# Reshaping a minibinder against the sulfur carrier TusA

The binder covers a surface of TusA made of two helices and a neighbouring loop. Methionine, phenylalanine and other nonpolar side chains fill much of this patch, with charged residues around its edges. The target is the sulfur carrier protein from Gammaproteobacteria, and the binder is a 79-residue minibinder that meets it with helices 1 and 3.

Target sequence: MLIEADAELDARGLFCPEPVMMLHTKVRELAAGEVLKVSATDPSTQRDIPKFCTFLEHQLLDSSEEDGTYTYFIRKKL

Starting binder sequence: PSHLLAPPGEPESHREFRDDLVRDFRRLLARYAGPGEARRLARVLRRLSARAALEIMTEELDSPRAAIARIREIRRELQ

Predicted starting complex, target first:
Amino acid sequence: MLIEADAELDARGLFCPEPVMMLHTKVRELAAGEVLKVSATDPSTQRDIPKFCTFLEHQLLDSSEEDGTYTYFIRKKL
Amino acid sequence: PSHLLAPPGEPESHREFRDDLVRDFRRLLARYAGPGEARRLARVLRRLSARAALEIMTEELDSPRAAIARIREIRRELQ
Repeated sequence: MLIEADAELDARGLFCPEPVMMLHTKVRELAAGEVLKVSATDPSTQRDIPKFCTFLEHQLLDSSEEDGTYTYFIRKKL
Repeated sequence: PSHLLAPPGEPESHREFRDDLVRDFRRLLARYAGPGEARRLARVLRRLSARAALEIMTEELDSPRAAIARIREIRRELQ
């Protein structure tokens, strides 16, 4: 399924907690309901990003992995 | 600033999220302040609400020295 993103965040090569911190900063720049595509390589993001979305009530639309890159699509809370 | 402290009824899921982030942030702090001070600073962050801790860690992403100073200031104000 193809999800279109309104913005992208490249957090590859960074280690937790930096990807989550960058994610929070980036999401604050979006309008409510906009979708952010996040790319990361730290496996810990598989734990941290879903918890971030739950905590701030954002919607995790998709989570996938290919060749060591984790991709997340997150819709900002309405 | 007592408004930064974790509220009595804060959900366990919020505390778990905060504690996970603080654990990882502590390693960053240790590179600049050493392991002992990093532990003490992390302890301060764990007293704060999950939202306050997240905001403080996020605001100082570019400046670990500024993060250390901010957390020390909070510790002083809480005493």

All structures and binding outcomes here are computed predictions, not laboratory measurements. Each variant is built on and compared with the template, meaning the best design so far.

## 1. Histidine 14 to glutamate

The predicted outcome of swapping histidine 14 to glutamate is a loss of binding. Either side chain rests against target Phe55 from helix 1, but the variant also loses the contact between binder Thr58 and target Met21. A carboxylate is probably a poorer neighbour for the aromatic ring than histidine is. His14 stays.

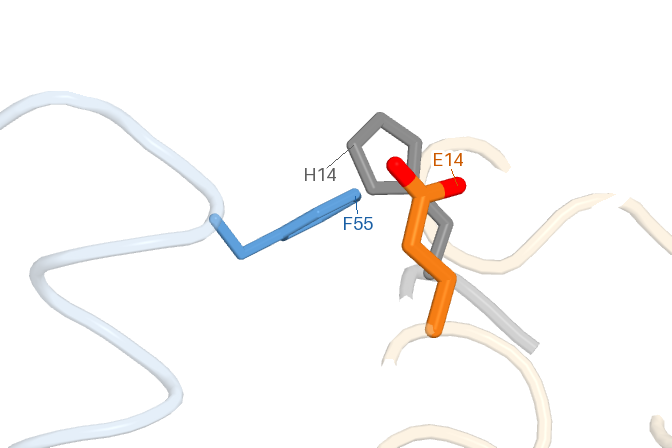
Histidine 14 to glutamate beside target Phe55, with the old side chain in gray, the new one in orange and the target in blue. Dashes in these pictures mark polar contacts in a single prediction; some don't hold up in repeat predictions, and the text doesn't count them.

## 2. Alanine 50 to valine

For alanine 50 to valine, the prediction is far worse binding. Ala50, on binder helix 3, lies against target Phe55, and with valine there the binder cannot be placed reliably. The likely cause is a fit too close to admit two more methyl groups. The template keeps alanine.

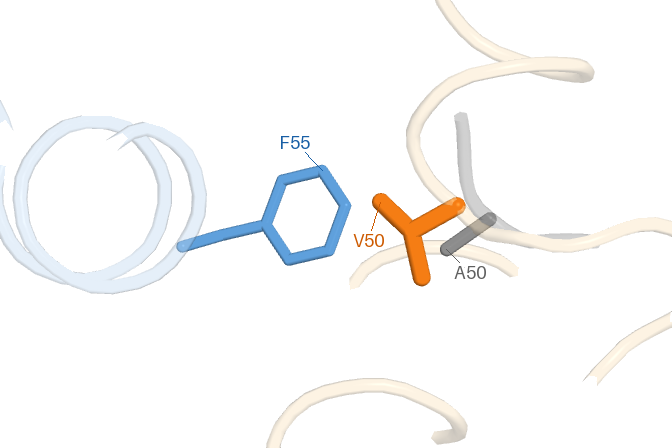
Alanine 50 to valine, next to target Phe55.

## 3. Glutamate 55 to tyrosine and methionine 57 to phenylalanine

Judged against the template, swapping glutamate 55 to tyrosine and methionine 57 to phenylalanine confers greatly diminished predicted binding. On helix 3, Glu55 hydrogen-bonds to target His24 and forms a salt bridge with target Arg28, while binder Met57 only grazes target Met21. The variant has no dependable docking arrangement and is dropped. Losing the charge pair may matter, but neither swap is tested alone.

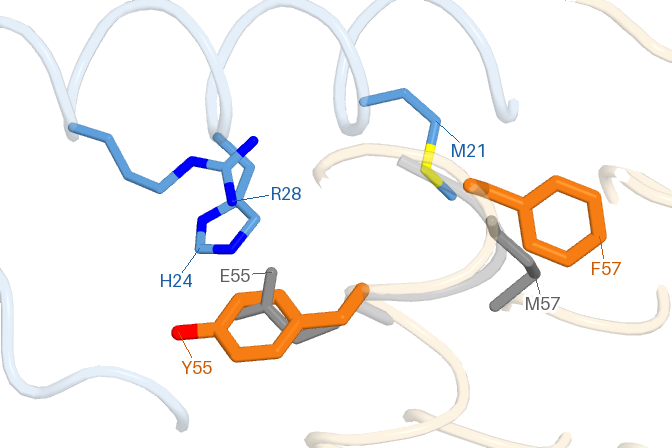
Glutamate 55 to tyrosine and methionine 57 to phenylalanine, overlaid on the template's pose near target Met21, His24 and Arg28.

## 4. Leucine 28 to histidine

After swapping leucine 28 to histidine, the binder is expected to gain affinity over the template. Leu28, on helix 1, has no lasting contact with TusA, whereas histidine reaches target Glu18. A polar ring plausibly suits this acidic edge, although binder Thr58 loses touch with target Met21. His28 enters the template.

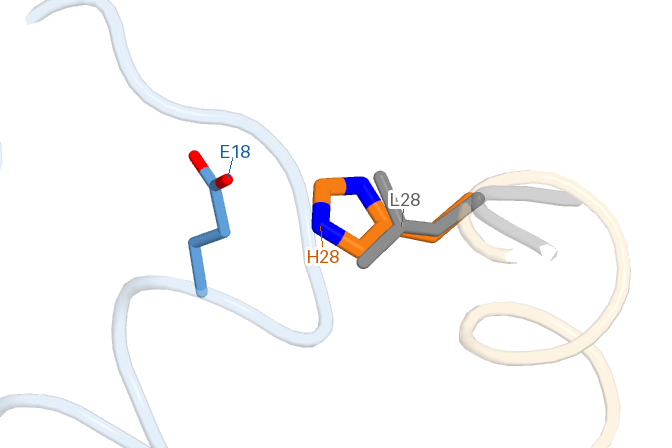
Leucine 28 to histidine, beside target Glu18.

## 5. Leucine 54 to glutamate and glutamate 55 to asparagine

The computed outcome of leucine 54 to glutamate with glutamate 55 to asparagine is a large loss of binding. In the template, Leu54 sits against target His24 and Phe55, and binder Glu55 holds target His24 and Arg28. The variant yields no trustworthy complex and is set aside. Burying a charge and removing a salt bridge could both contribute.

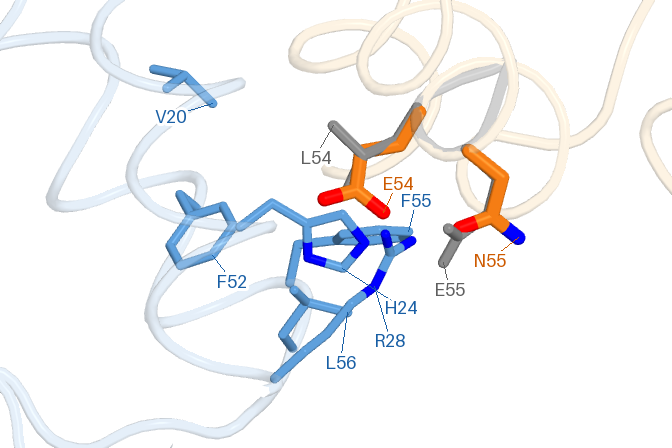
Leucine 54 to glutamate and glutamate 55 to asparagine, overlaid on the template's pose near target His24, Arg28, Phe52 and Phe55.

## 6. Aspartate 24 to glycine

For aspartate 24 to glycine, the prediction is better binding. Asp24, on binder helix 1, leans on target Cys16 and Pro17 and pairs with target Arg47, but it also lies near the negative charge of target Asp48. Glycine only brushes the loop, while binder Leu21 gains contact with target Pro17 and Asp48. Relief of the repulsion and closer seating of the leucine may outweigh the lost salt bridge. Gly24 is carried forward.

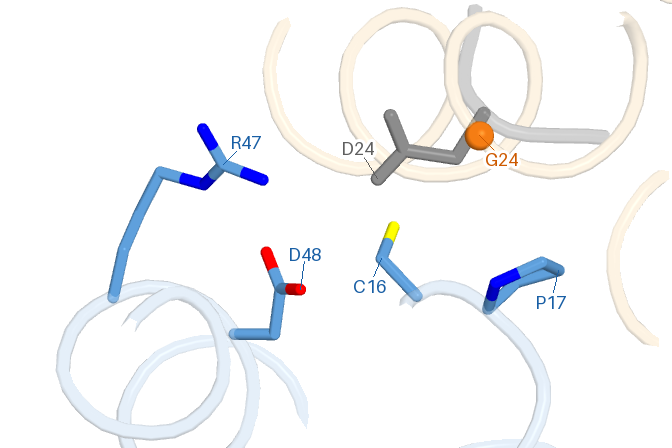
Aspartate 24 to glycine, among target Cys16, Pro17, Arg47 and Asp48.

## 7. Phenylalanine 17 to isoleucine and phenylalanine 25 to tyrosine

Relative to the template, phenylalanine 17 to isoleucine with phenylalanine 25 to tyrosine confers diminished modelled binding. Both lie on helix 1. Phe17 contacts target Lys51, Phe52 and Phe55, and isoleucine trades Phe52 for target Asp48. Binder Tyr25 keeps the contact with target Pro17 but loses target Met21.

Elsewhere, binder Leu21 and Leu54 pick up target Met21, while binder Leu21 leaves target Asp48 and binder Leu61 leaves target Met22. Poorer aromatic packing may explain the result, though the swaps cannot be separated. Both phenylalanines stay.

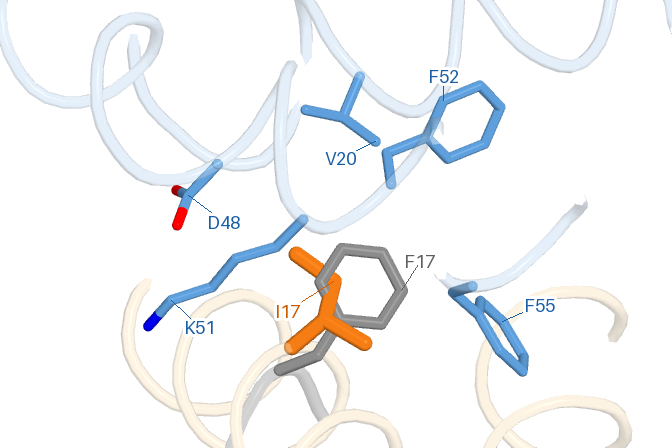
Phenylalanine 17 to isoleucine, with target Val20, Asp48, Lys51, Phe52 and Phe55.

## 8. Glutamate 60 to phenylalanine and leucine 61 to valine

After glutamate 60 to phenylalanine and leucine 61 to valine, the binder shows a predicted gain in affinity. On helix 3, Glu60 skims target Met21, and its replacement finds no consistent partner. Val61 covers target Met21 and Met22, as leucine does.

The new contacts arise elsewhere: binder His28 hydrogen-bonds to the backbone of target Phe15 and Cys16, and binder Met57 settles against target Met21. This suggests a subtle reseating, for which neither swap can take sole credit. Both join the template.

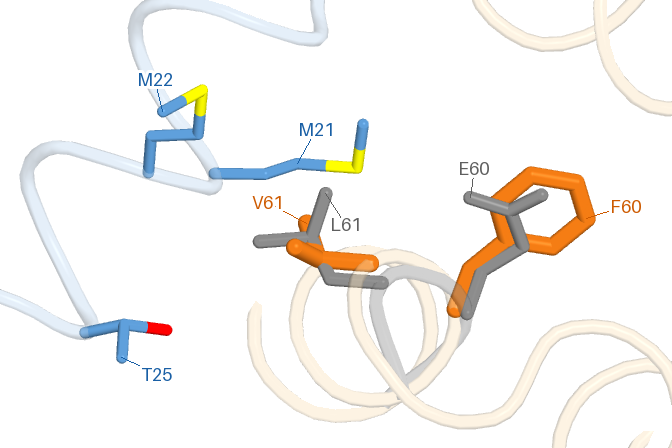
Leucine 61 to valine and glutamate 60 to phenylalanine, near target Met21, Met22 and Thr25.

## 9. Glutamate 16 to arginine

The modelled outcome of glutamate 16 to arginine is weaker binding. Glu16, on helix 1, makes only marginal contact with target Lys51. The variant docks differently, with its arginine near target Arg28. Added positive charge may be unwelcome among the target's basic side chains, though the changed pose makes a local explanation uncertain. Glu16 stays.

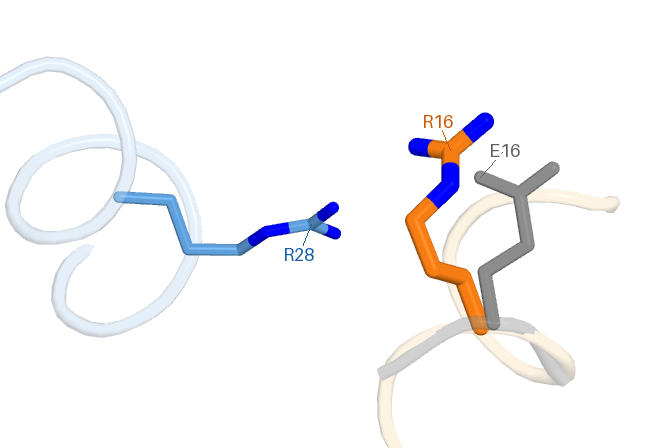
Glutamate 16 to arginine near target Arg28, with the template overlaid on the variant's pose.

## 10. Leucine 21 to tyrosine and glutamate 55 to tyrosine

For leucine 21 to tyrosine with glutamate 55 to tyrosine, the computed verdict is far worse. Binder Leu21 nestles among target Pro17, Val20 and Asp48, while binder Glu55 bonds to target His24 and Arg28. No convincing pose emerges for the variant, which is discarded. Crowding on helix 1, the missing salt bridge on helix 3, or both could be responsible.

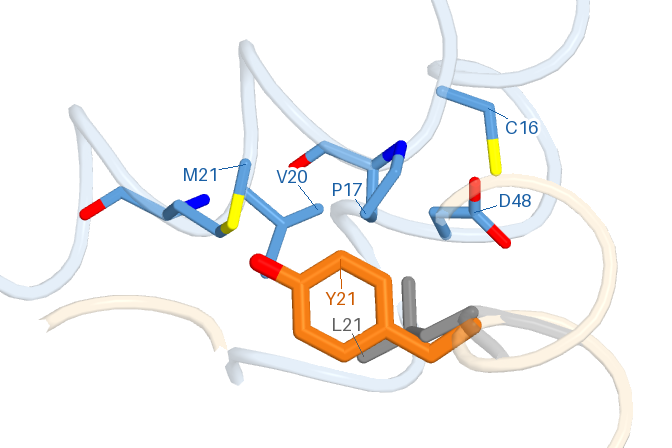
Leucine 21 to tyrosine, overlaid on the template's pose among target Cys16, Pro17, Val20, Met21 and Asp48.

## 11. Histidine 28 to leucine

Judged against the template, returning histidine 28 to leucine confers no real change in predicted binding. Leucine cannot make the side-chain hydrogen bonds to the backbone of target Phe15 and Cys16, but it now reaches target Glu18, which it does not in the starting design. Histidine's earlier advantage therefore seems to depend on context, and the hydrogen bonds appear to add little. The template retains His28.

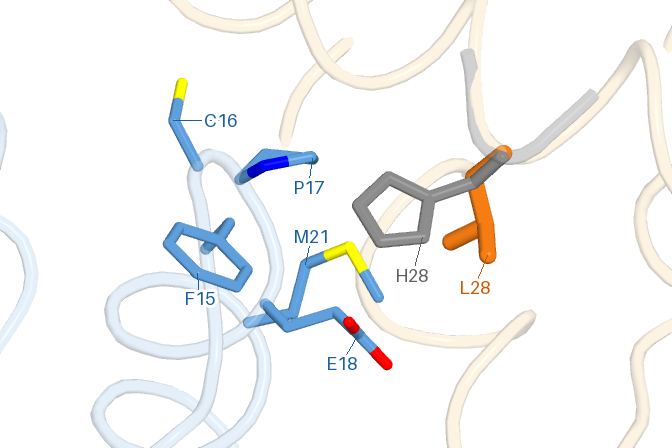
Histidine 28 to leucine, beside target Phe15, Cys16, Pro17, Glu18 and Met21.

## 12. Arginine 40 to glutamate

After arginine 40 to glutamate, the binder is expected to roughly match the template in affinity. This position is on helix 2, and neither side chain engages TusA consistently, which probably explains why a charge reversal is tolerated. The swap is not carried forward.

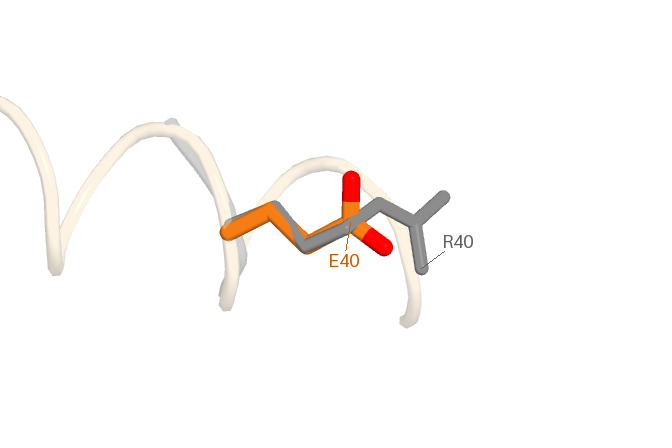
Arginine 40 to glutamate, with no target residue close enough to draw.

## 13. Phenylalanine 17 to methionine and leucine 54 to phenylalanine

The predicted result of phenylalanine 17 to methionine with leucine 54 to phenylalanine is a loss of binding. Binder Met17 keeps target Lys51 and Phe55 but loses target Phe52. Binder Phe54 retains leucine's contacts with target His24 and Phe55 and spreads onto target Val20, Met21, Phe52 and Leu56.

A wider footprint is thus no guarantee of improvement. The missing ring at binder position 17 may be costly, or the new ring may crowd the interface. Neither swap is kept.

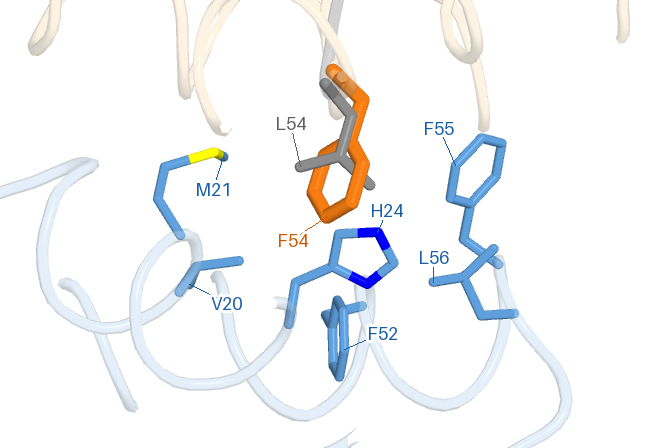
Leucine 54 to phenylalanine, among target Val20, Met21, His24, Phe52, Phe55 and Leu56.

## 14. Histidine 28 to aspartate and threonine 58 to leucine

For histidine 28 to aspartate with threonine 58 to leucine, the prediction is far worse binding. Binder Asp28 lets go of the target loop and Glu18, and binder position 58 moves from target His24 to Phe52 as the pose shifts. Binder Phe17 loses target Phe52, and binder Asp20 loses both its packing against target Arg47 and its salt bridge to target Lys51. Repulsion from Glu18 or extra bulk on helix 3 could drive the shift. The template is unchanged.

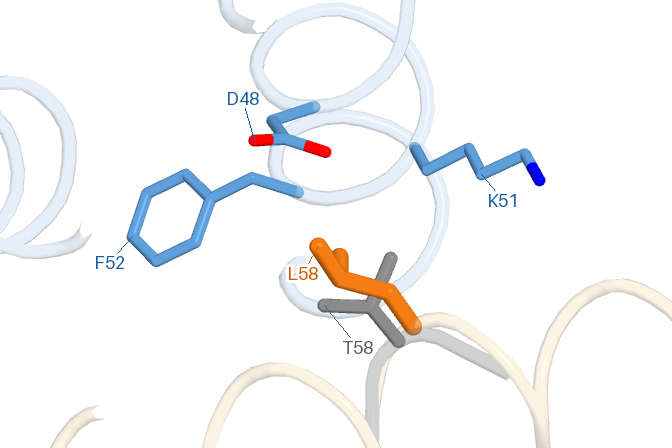
Threonine 58 to leucine near target Asp48, Lys51 and Phe52, with the template overlaid on the variant's pose.

## 15. Leucine 21 to valine and alanine 50 to arginine

Compared with the template, leucine 21 to valine with alanine 50 to arginine confers sharply diminished computed binding. The variant's placement is too uncertain to read contacts from. Valine may fall short of target Pro17, Val20 and Asp48, while arginine may not fit where alanine meets target Phe55. The latter would agree with variant 2, but this pair does not isolate it. Both swaps are dropped.

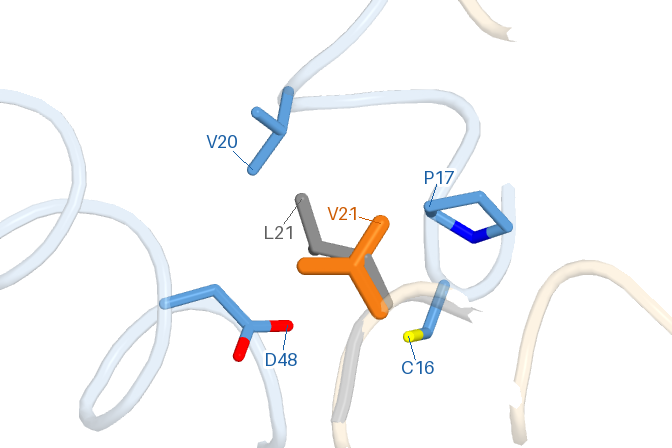
Leucine 21 to valine, overlaid on the template's pose near target Cys16, Pro17, Val20 and Asp48.

## 16. Glycine 24 to tyrosine

After glycine 24 to tyrosine, predicted affinity is about level with the template's. Glycine lightly touches target Cys16 and Pro17, whereas tyrosine lies against target Phe55 and Leu56 in a different pose. The tie therefore does not show that a large ring fits beside the loop, and it may reflect an alternative way of docking. Gly24 stays.

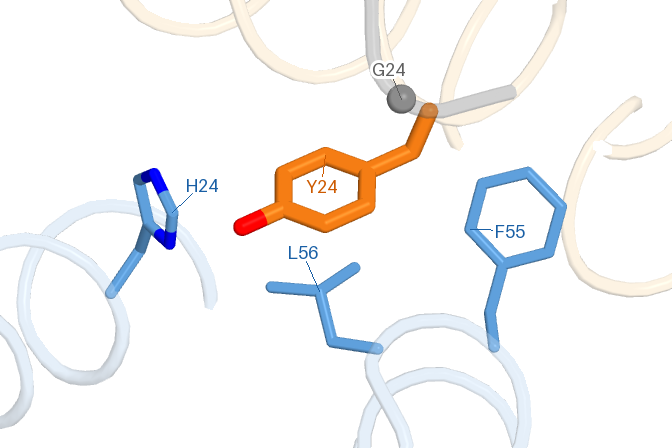
Glycine 24 to tyrosine near target His24, Phe55 and Leu56, with the template overlaid on the variant's pose.

## 17. Leucine 21 to phenylalanine

The modelled outcome of leucine 21 to phenylalanine is a large loss of binding. The ring meets the same target residues as leucine: Pro17, Val20 and Asp48. However, neighbouring binder Asp20 loses its packing and salt bridge with target Arg47 and moves away from target Asp48. The larger side chain may lever this part of helix 1 outward, and a new contact between binder Leu54 and target Leu56 does not compensate. Leu21 stays.

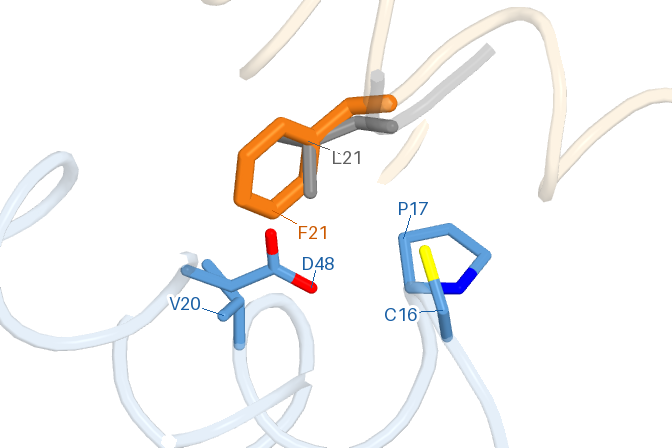
Leucine 21 to phenylalanine, among target Cys16, Pro17, Val20 and Asp48.

## 18. Histidine 14 to aspartate and histidine 28 to isoleucine

For histidine 14 to aspartate with histidine 28 to isoleucine, the computed verdict is worse. Binder Asp14 still meets target Phe55. Binder Ile28 touches target Pro17 and Glu18 but lacks histidine's hydrogen bonds to the loop. Binder Leu21 also loses target Asp48, and binder Arg23 moves away from target Arg47.

Variants 1 and 11 make the acid beside Phe55 the likelier cause, without proving it. Both histidines remain.

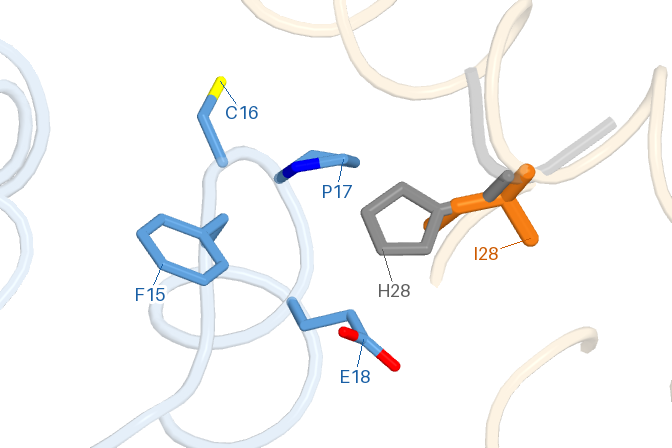
Histidine 28 to isoleucine, beside target Phe15, Cys16, Pro17 and Glu18.

## 19. Glutamate 16 to glutamine

Judged against the template, glutamate 16 to glutamine confers essentially unchanged predicted binding. Both side chains just graze target Lys51. The negative charge seems dispensable, suggesting that the loss in variant 9 comes from arginine's positive charge or size. The template keeps Glu16.

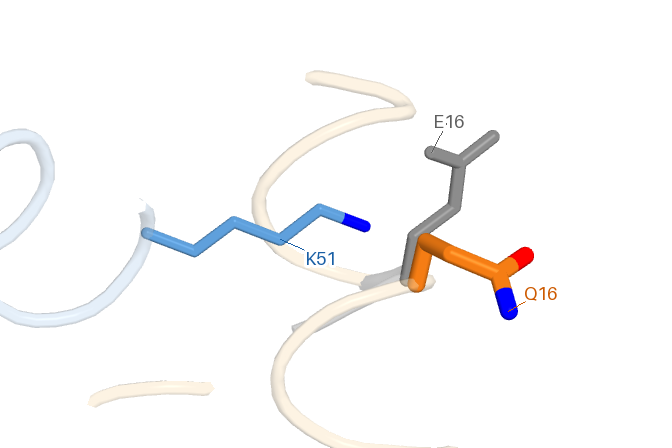
Glutamate 16 to glutamine, next to target Lys51.

## The final design

The best design is variant 8, which is predicted to bind far better than the start. It carries aspartate 24 to glycine, leucine 28 to histidine, glutamate 60 to phenylalanine and leucine 61 to valine.

Final binder sequence: PSHLLAPPGEPESHREFRDDLVRGFRRHLARYAGPGEARRLARVLRRLSARAALEIMTEFVDSPRAAIARIREIRRELQ

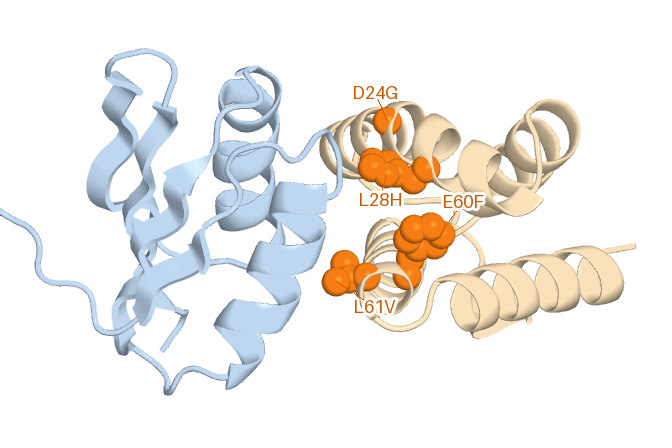
The whole final complex, with TusA in pale blue, the binder in pale orange and the side chains that differ from the start as orange spheres.

## What TusA wants from a binder

The predictions favor a closely fitted nonpolar core. Binder His14, Phe17, Ala50, Arg51 and Leu54 surround target Phe55, while binder Leu21, Phe25, Met57 and Val61 cover the patch formed by target Pro17, Val20, Met21 and Met22. Single swaps support a small side chain at binder position 50 and leucine over an aromatic ring at 21. The case for phenylalanine at 17 and 25, leucine at 54, and Phe60 with Val61 rests on paired swaps.

At the rim, the favored designs keep salt bridges from binder Asp20 to target Arg47 and Lys51, and from binder Glu55 to target Arg28, though neither binder residue is tested alone. Glycine is preferred to aspartate at binder position 24, near target Asp48. In the final setting, binder position 28 accepts histidine or leucine, 16 accepts glutamate or glutamine, and 40 tolerates a charge reversal.

The predictions argue against extra bulk at binder positions 21 and 50, an acid at 14 and arginine at 16. With less certainty, they also disfavor an acid at 28 or 54 and the loss of glutamate at 55.